# Mutating a nanobody against a DUF3006 protein

The target is a DUF3006 domain-containing protein from Oscillospiraceae.

Target sequence: MRKLVIDRFDGKYAICEGEGKDGEIRKFAIPMQEVPKDASEGVCIVINDEGEIAVDHEETEKRKAQILSKEKKLIK

Starting nanobody, numbered sequentially: QVQLQESGGGLVQPGGSLRLSCAASGSVSSVILTGWYRQPPGKQREWVATITPEGGTEYADSVKGRFAISRDNAKNTVYLQMNDLKPEDTAVYYCNAETLSSDSWGQGTQVTVSS

Predicted complex (target, then binder):
Amino acid sequence: MRKLVIDRFDGKYAICEGEGKDGEIRKFAIPMQEVPKDASEGVCIVINDEGEIAVDHEETEKRKAQILSKEKKLIK
Amino acid sequence: QVQLQESGGGLVQPGGSLRLSCAASGSVSSVILTGWYRQPPGKQREWVATITPEGGTEYADSVKGRFAISRDNAKNTVYLQMNDLKPEDTAVYYCNAETLSSDSWGQGTQVTVSS
């Protein structure tokens, strides 16, 4: 099970961030044909042991809420 | 499955250059990241450089400006150009390819930098 965040789409690839083999955050490029149709920039995805990709909607919403809370504090 | 074959290692004097190759075969279209790692004598394996299929590169601080990772998609090969080599670059260099479901390692190629 691998967890990534989509940073951006670059035509043929989704550029993602996640934990690499050295434990550091690394960039990955996933072919667009493997990316779920409900995925967009900023969403969290999970890849199972068979290489199947799904959007992690719960983690995506949790991260969005955390970001919005921080932005409100900065604006106030 | 992806199979990897490293080549290009050898003995070189300090300040010299070598070019390592990592030729991939099998399910190469499933690769999402390729990288070079090295294991110096008596030390743990350490990350050197990575390249995405899209061409994005990252380097360890110790090799920035001296090493360049690149790829040739027609040959399914990733290269590591190593310039201005130093004795501390002496190590077995391993290629790694990560796919959606697994990862693969080559057998390693020895690089020795000695006067």

All structures and binding changes here are computational predictions, not measurements.

## N96V and L100I

Would ordering N96V with L100I give me a better binder?

No, a far worse one is predicted. In the binder's CDR3 loop, N96 lay against target K21, and L100 against target I30, E34, I47 and G51. Both replacements branch near the backbone and may fit poorly, but no reliable pose emerges to confirm this.

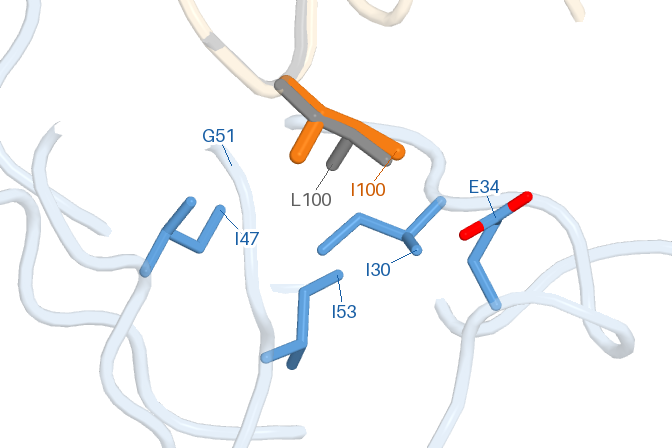
L100I, with the old side chain gray, the new one orange, and target residues including I30 and I47 blue. Dashes in these pictures mark polar contacts in a single prediction; some don't hold up in repeat predictions, and the text doesn't count them.

## N96L and T99M

Would N96L and T99M be worth keeping?

Yes, predicted binding improves, and this candidate becomes the parent sequence. L96 still meets target K21, plausibly suiting lysine's hydrocarbon stem. T99 only grazed target R2, whereas the backbones of binder M99 and L100 now hydrogen-bond to it. Binder S101 trades contact with target E50 for a hydrogen bond to target D49's backbone.

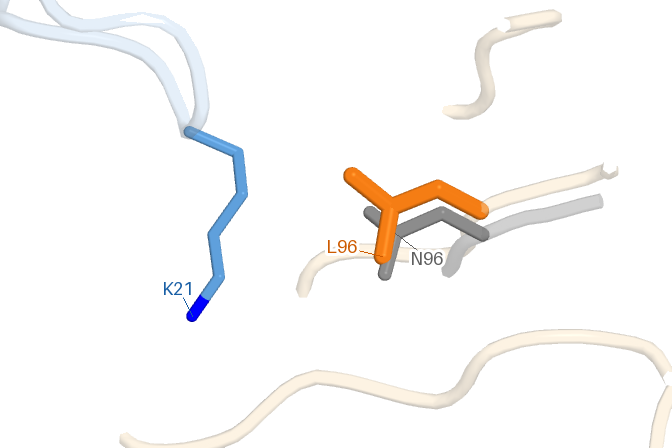
N96L beside target K21.

## E54K and E98D

If E54K and E98D were the only differences, would binding stay the same?

No, it is predicted to fall sharply, with no dependable pose. Lysine could relieve the repulsion between binder E54 and target D10, but the shorter aspartate may miss the salt bridge E98 made with target R2.

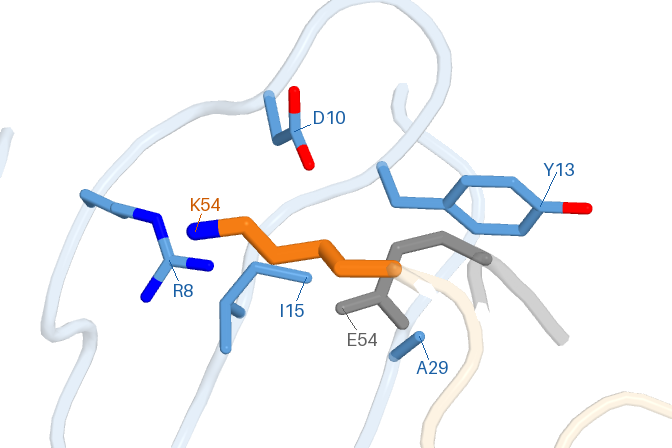
E54K overlaid on the parent's pose, near target D10, Y13 and I15.

## S29I and E54R

Would S29I with E54R make a better binder?

No, the model expects a much worse one and cannot place it confidently. S29 only brushed target P31, while E54 rested on target Y13 and I15. Arginine complements target D10 in charge, but either larger side chain may be hard to accommodate.

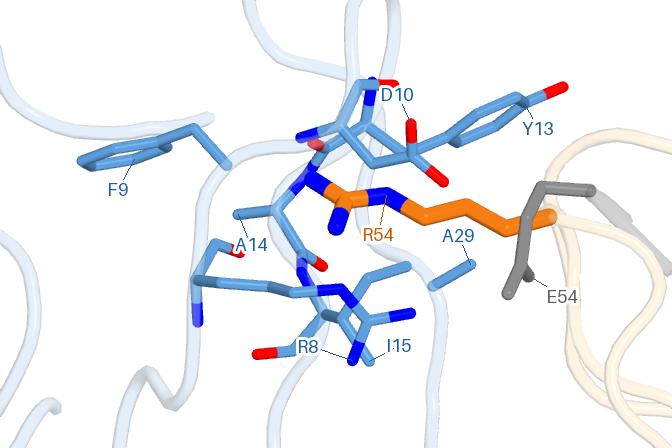
E54R overlaid on the parent's pose, near target D10, Y13 and I15.

## L33G, E54A and L100Y

Are L33G, E54A and L100Y worth adopting?

Yes, computed binding improves, and all three join the parent sequence. A54 keeps contact with target Y13 without a negative charge beside target D10. Y100 loses target E34 but still covers target I30, I47 and I53, a hydrophobic patch that should suit its ring. G33 largely gives up target F28. Their separate contributions are unknown.

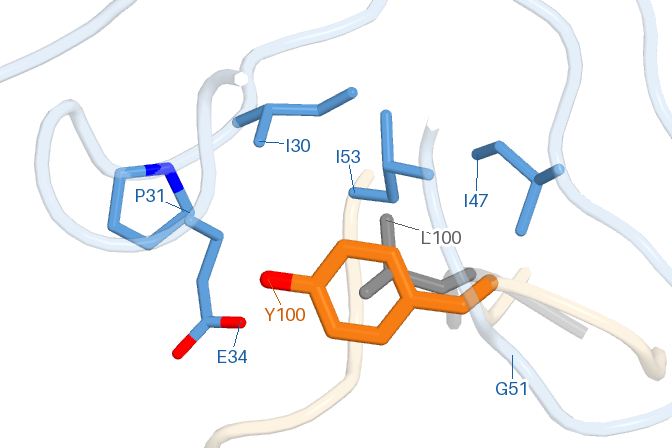
L100Y among target I30, I47 and I53.

## T52A, E58D and D103I

Would binding hold steady with T52A, E58D and D103I?

No, a steep drop is predicted, and the pose is uncertain. The mutations put at risk T52's packing against target K27 and F28, E58's hydrogen bond to target K27's backbone, and D103's salt bridges with target R2 and K21, which isoleucine cannot form.

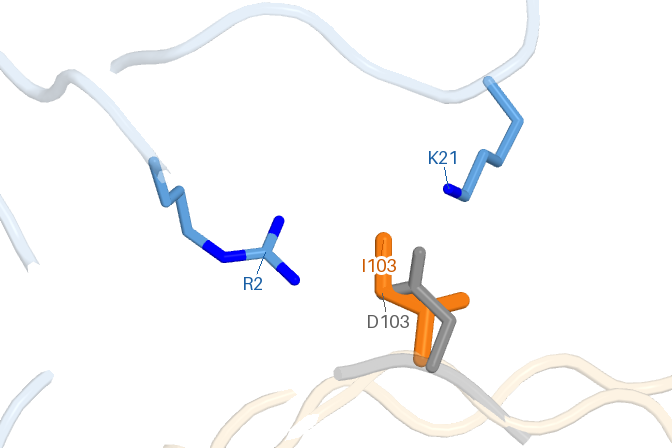
D103I overlaid on the parent's pose, near target R2 and K21.

## P53D, E58M and D103K

Would I get a better binder from P53D, E58M and D103K?

No, a far worse one is expected, with no trustworthy pose. P53 touched target Y13, and E58 bonded to target K27. D103K would put a positive charge beside target R2 and K21, plausibly turning attraction into repulsion.

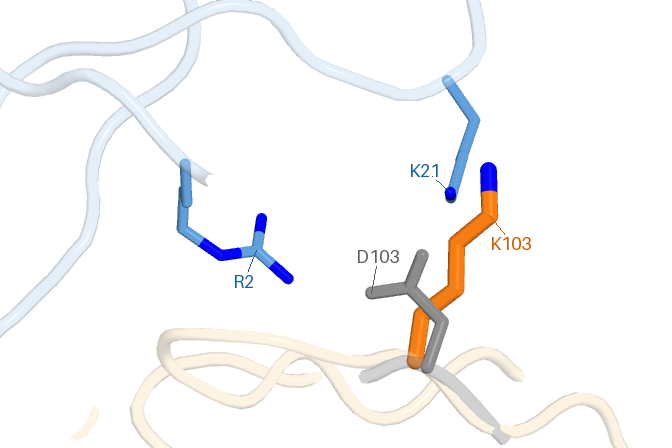
D103K overlaid on the parent's pose, near target R2 and K21.

## T50W and M99G

Should I keep T50W and M99G?

Yes, modelled binding improves, so both carry forward. T50 hardly reached the target, but the large tryptophan lies against target R26 and F28 and hydrogen-bonds to target K27's backbone. G99 retains the backbone bond to target R2, which needs no side chain. Binder Y37 also switches from target K21 to D22. The added packing may explain the gain, though neither mutation is tested alone.

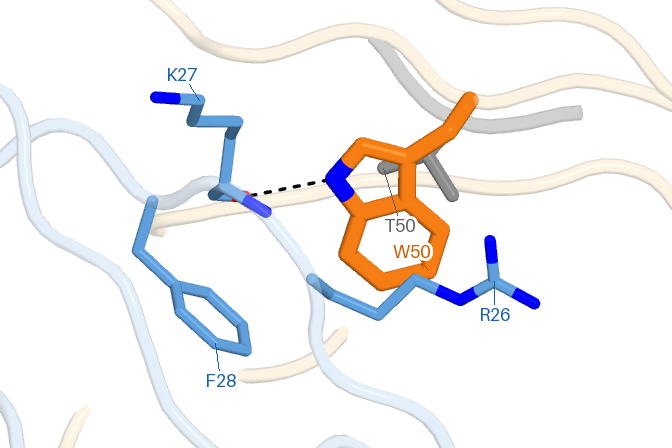
T50W beside target R26, K27 and F28.

## I32L, W50T and E98I

Would I32L, W50T and E98I leave binding unchanged?

No, predicted binding falls greatly. L32 preserves the backbone pairing with target A29, but T50 gives up tryptophan's packing and hydrogen bond. I98 keeps only target F28, losing the salt bridge to target R2. Both losses probably matter.

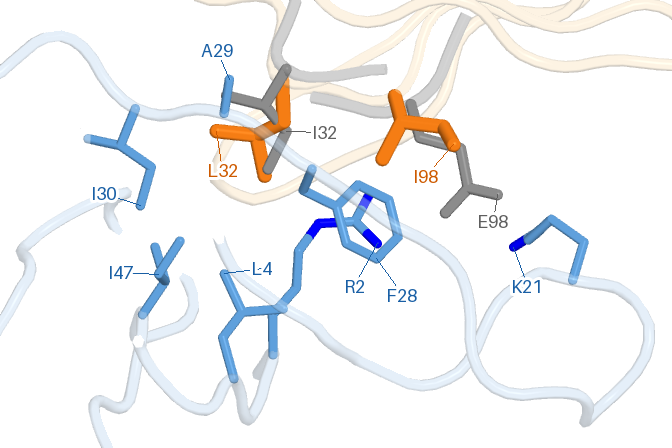
I32L and E98I near target R2, F28 and A29.

## I32W, W50K and A54F

Would ordering I32W, W50K and A54F improve my binder?

No, this candidate is predicted to be far worse and has no convincing pose. Large rings may crowd the places where I32 met target F28 and A29 and where A54 met target Y13. K50 could also repel target R26.

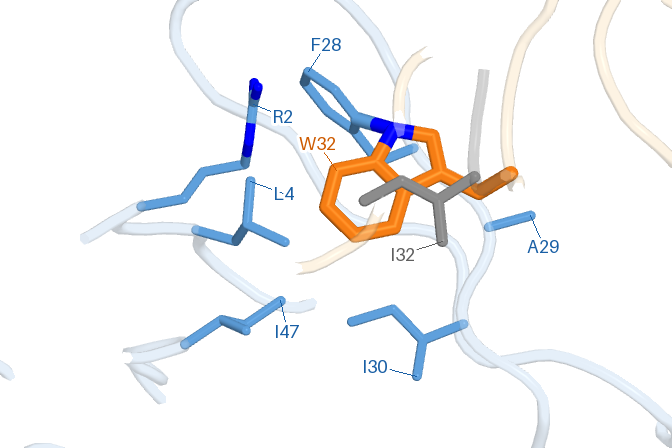
I32W near target F28, A29 and I30.

## Y100M, S101E and D103E

Would Y100M, S101E and D103E be worth retaining?

No, computed binding declines heavily. M100 leaves target I30, I47 and I53 for E34, probably burying less hydrophobic surface. E101 loses the bond to target D49 and sits against acidic target E50. E103 forms its salt bridge with target K21 instead of R2.

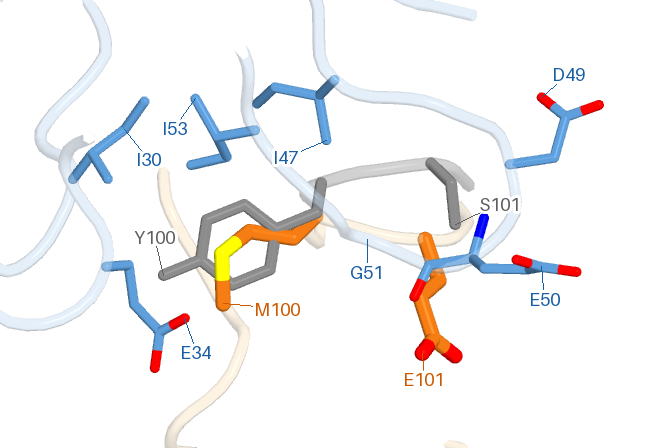
Y100M and S101E near target E34, I47, D49 and E50.

## G33L and L96I

With only G33L and L96I changed, would binding be the same?

No, a large decrease is predicted. G33 skimmed target F28, and L96 lay against target K21. Earlier parents accommodated L33, so perhaps it now crowds binder W50, or position 96 dislikes branching near the backbone. Without a reliable pose, both remain guesses.

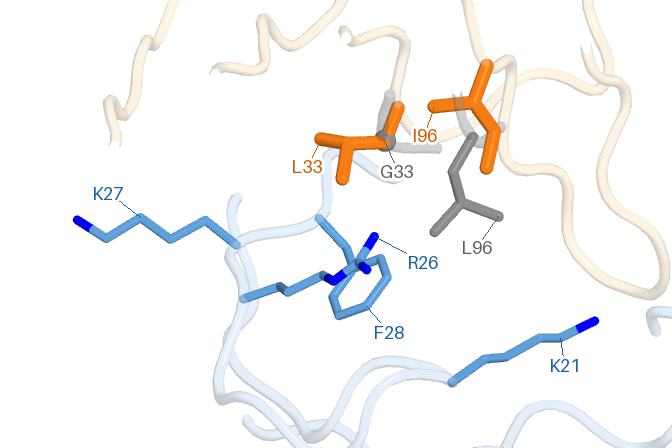
G33L and L96I near target K21 and F28.

## P53I and Y100L

Would P53I with Y100L give me a better binder?

No, a worse one is predicted. I53 keeps target Y13 but loses target A29. L100 reaches only I47 of the target's hydrophobic patch, and the binder's bonds from G99 to target R2 and S101 to target D49 disappear. Tyrosine may seat this loop better.

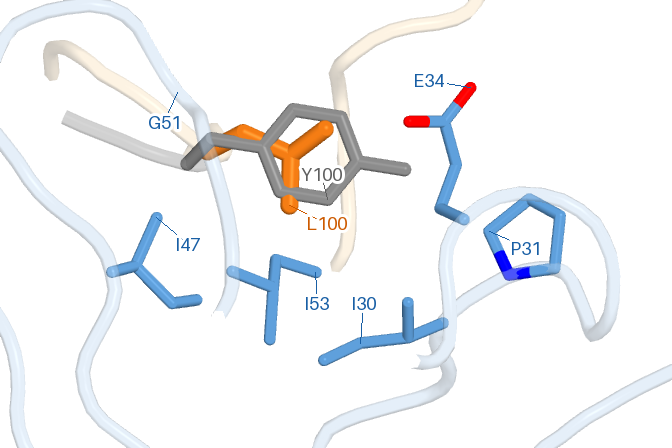
Y100L among target I30, I47 and I53.

## I32L, A54K and D103E

Do I32L, A54K and D103E merit keeping?

No, modelled binding declines steeply, even though K54 gains a salt bridge with target D10. L32 loses its packing against target A29 while keeping the backbone bond, E103 loses the bridge to target R2, and binder Y100 slips off target I30. These losses may outweigh the new charge pair.

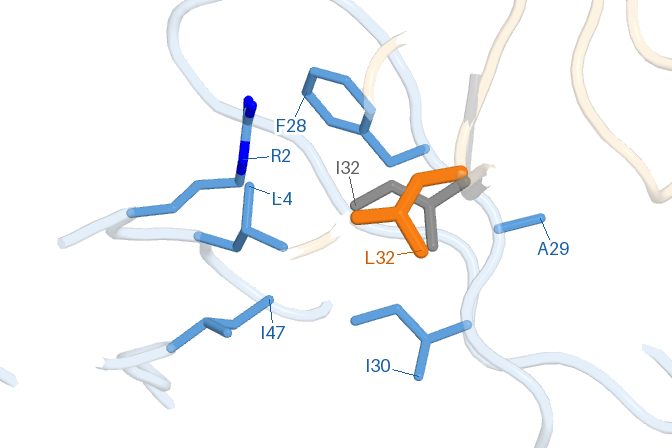
I32L near target F28, A29 and I30.

## E98T and Y100W

Would binding stay level with E98T and Y100W?

No, it is expected to drop sharply, and no clear pose emerges. Threonine cannot reproduce E98's salt bridge with target R2, and tryptophan may be too bulky for tyrosine's place on target I30, I47 and I53.

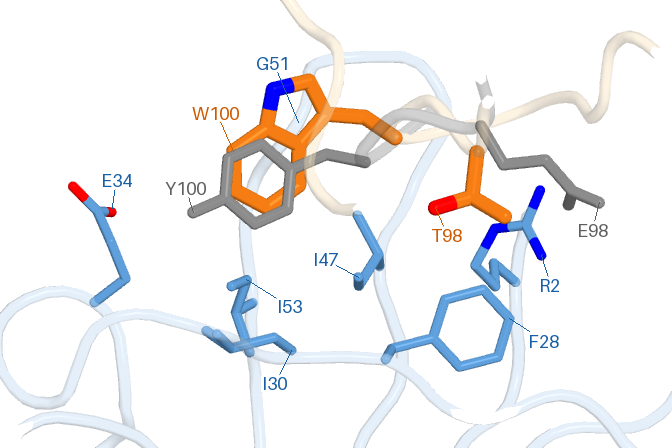
Y100W and E98T near target R2, I30, I47 and I53.

## W50Q and S101H

Would W50Q and S101H yield a better binder?

No, the prediction is a worse one. Q50 keeps target R26 and the bond to target K27 but loses target F28, suggesting that tryptophan's broad ring matters. H101 touches target D49 and G51 but lacks serine's hydrogen bond to the D49 backbone.

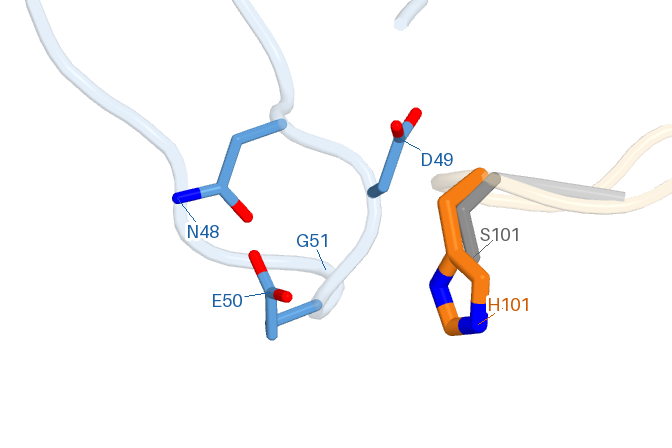
S101H beside target D49 and G51.

## I32W, L96R and E98D

Would adopting I32W, L96R and E98D pay off?

No, predicted binding is far weaker, with the pose unresolved. W32 may crowd target F28 and A29, R96 would replace neutral packing on target K21 with a like charge, and D98 may fall short of target R2.

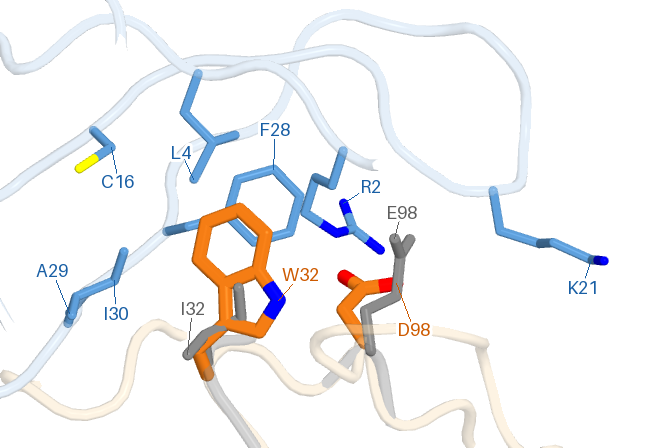
I32W and E98D overlaid on the parent's pose, near target R2, K21 and F28.

## I32A, A54P and G99Q

If I32A, A54P and G99Q were the only differences, would binding remain the same?

No, computed binding decreases greatly. A32 keeps its backbone bond to target A29 but no longer nestles against it. P54 contacts target A29 instead of Y13, and Q99 loses the bond to target R2. Since methionine also made that bond, size alone does not explain its loss.

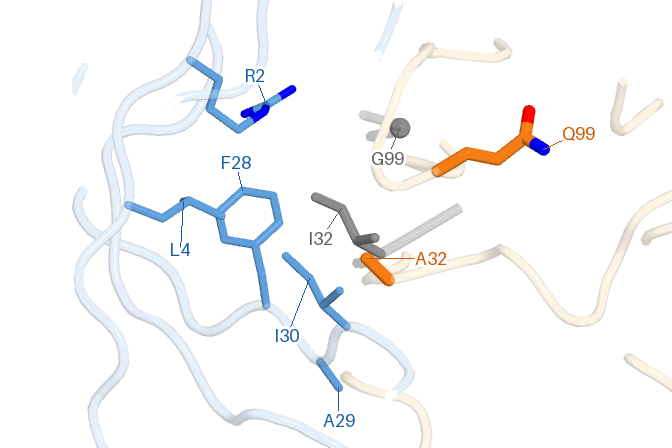
I32A and G99Q near target R2, F28 and A29.

## L33G, T50W, E54A, N96L, T99G and L100Y

The best design carries these six mutations. It has a confidently modelled interface and is predicted to bind far better than the starting nanobody.

Final sequence: QVQLQESGGGLVQPGGSLRLSCAASGSVSSVIGTGWYRQPPGKQREWVAWITPAGGTEYADSVKGRFAISRDNAKNTVYLQMNDLKPEDTAVYYCLAEGYSSDSWGQGTQVTVSS

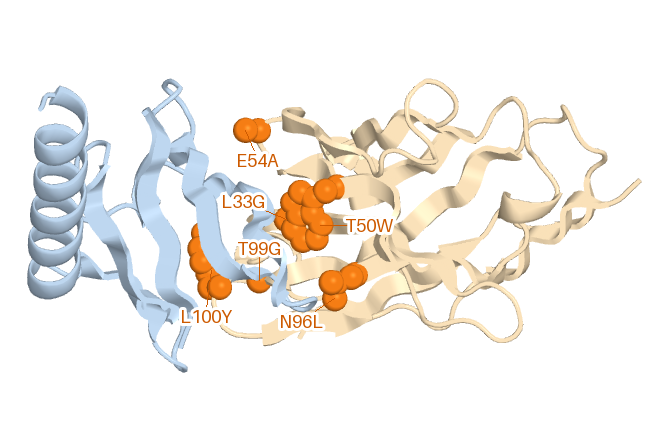
The final complex, with the target pale blue, the binder pale orange and mutated side chains as orange spheres.

What does this target want from a binder?

The predictions favor aromatic packing at two sites: binder W50 against target R26 and F28, and binder Y100 across target I30, I47 and I53. They favor acidic binder E98 and D103 beside target R2 and K21, with binder L96 against that lysine. Binder I32 pairs with target A29's backbone, and small binder residues complete the fit: A54 on target Y13, G99 bonding to target R2, and S101 to target D49.

Because mutations always come in groups, the cautions are inferences. The predictions argue against replacing binder I32, shrinking W50 or Y100, resizing or removing the acids at 98 and 103, and putting valine or isoleucine at 96. No candidate with a positive charge at binder position 54 improves predicted binding, however inviting target D10 looks.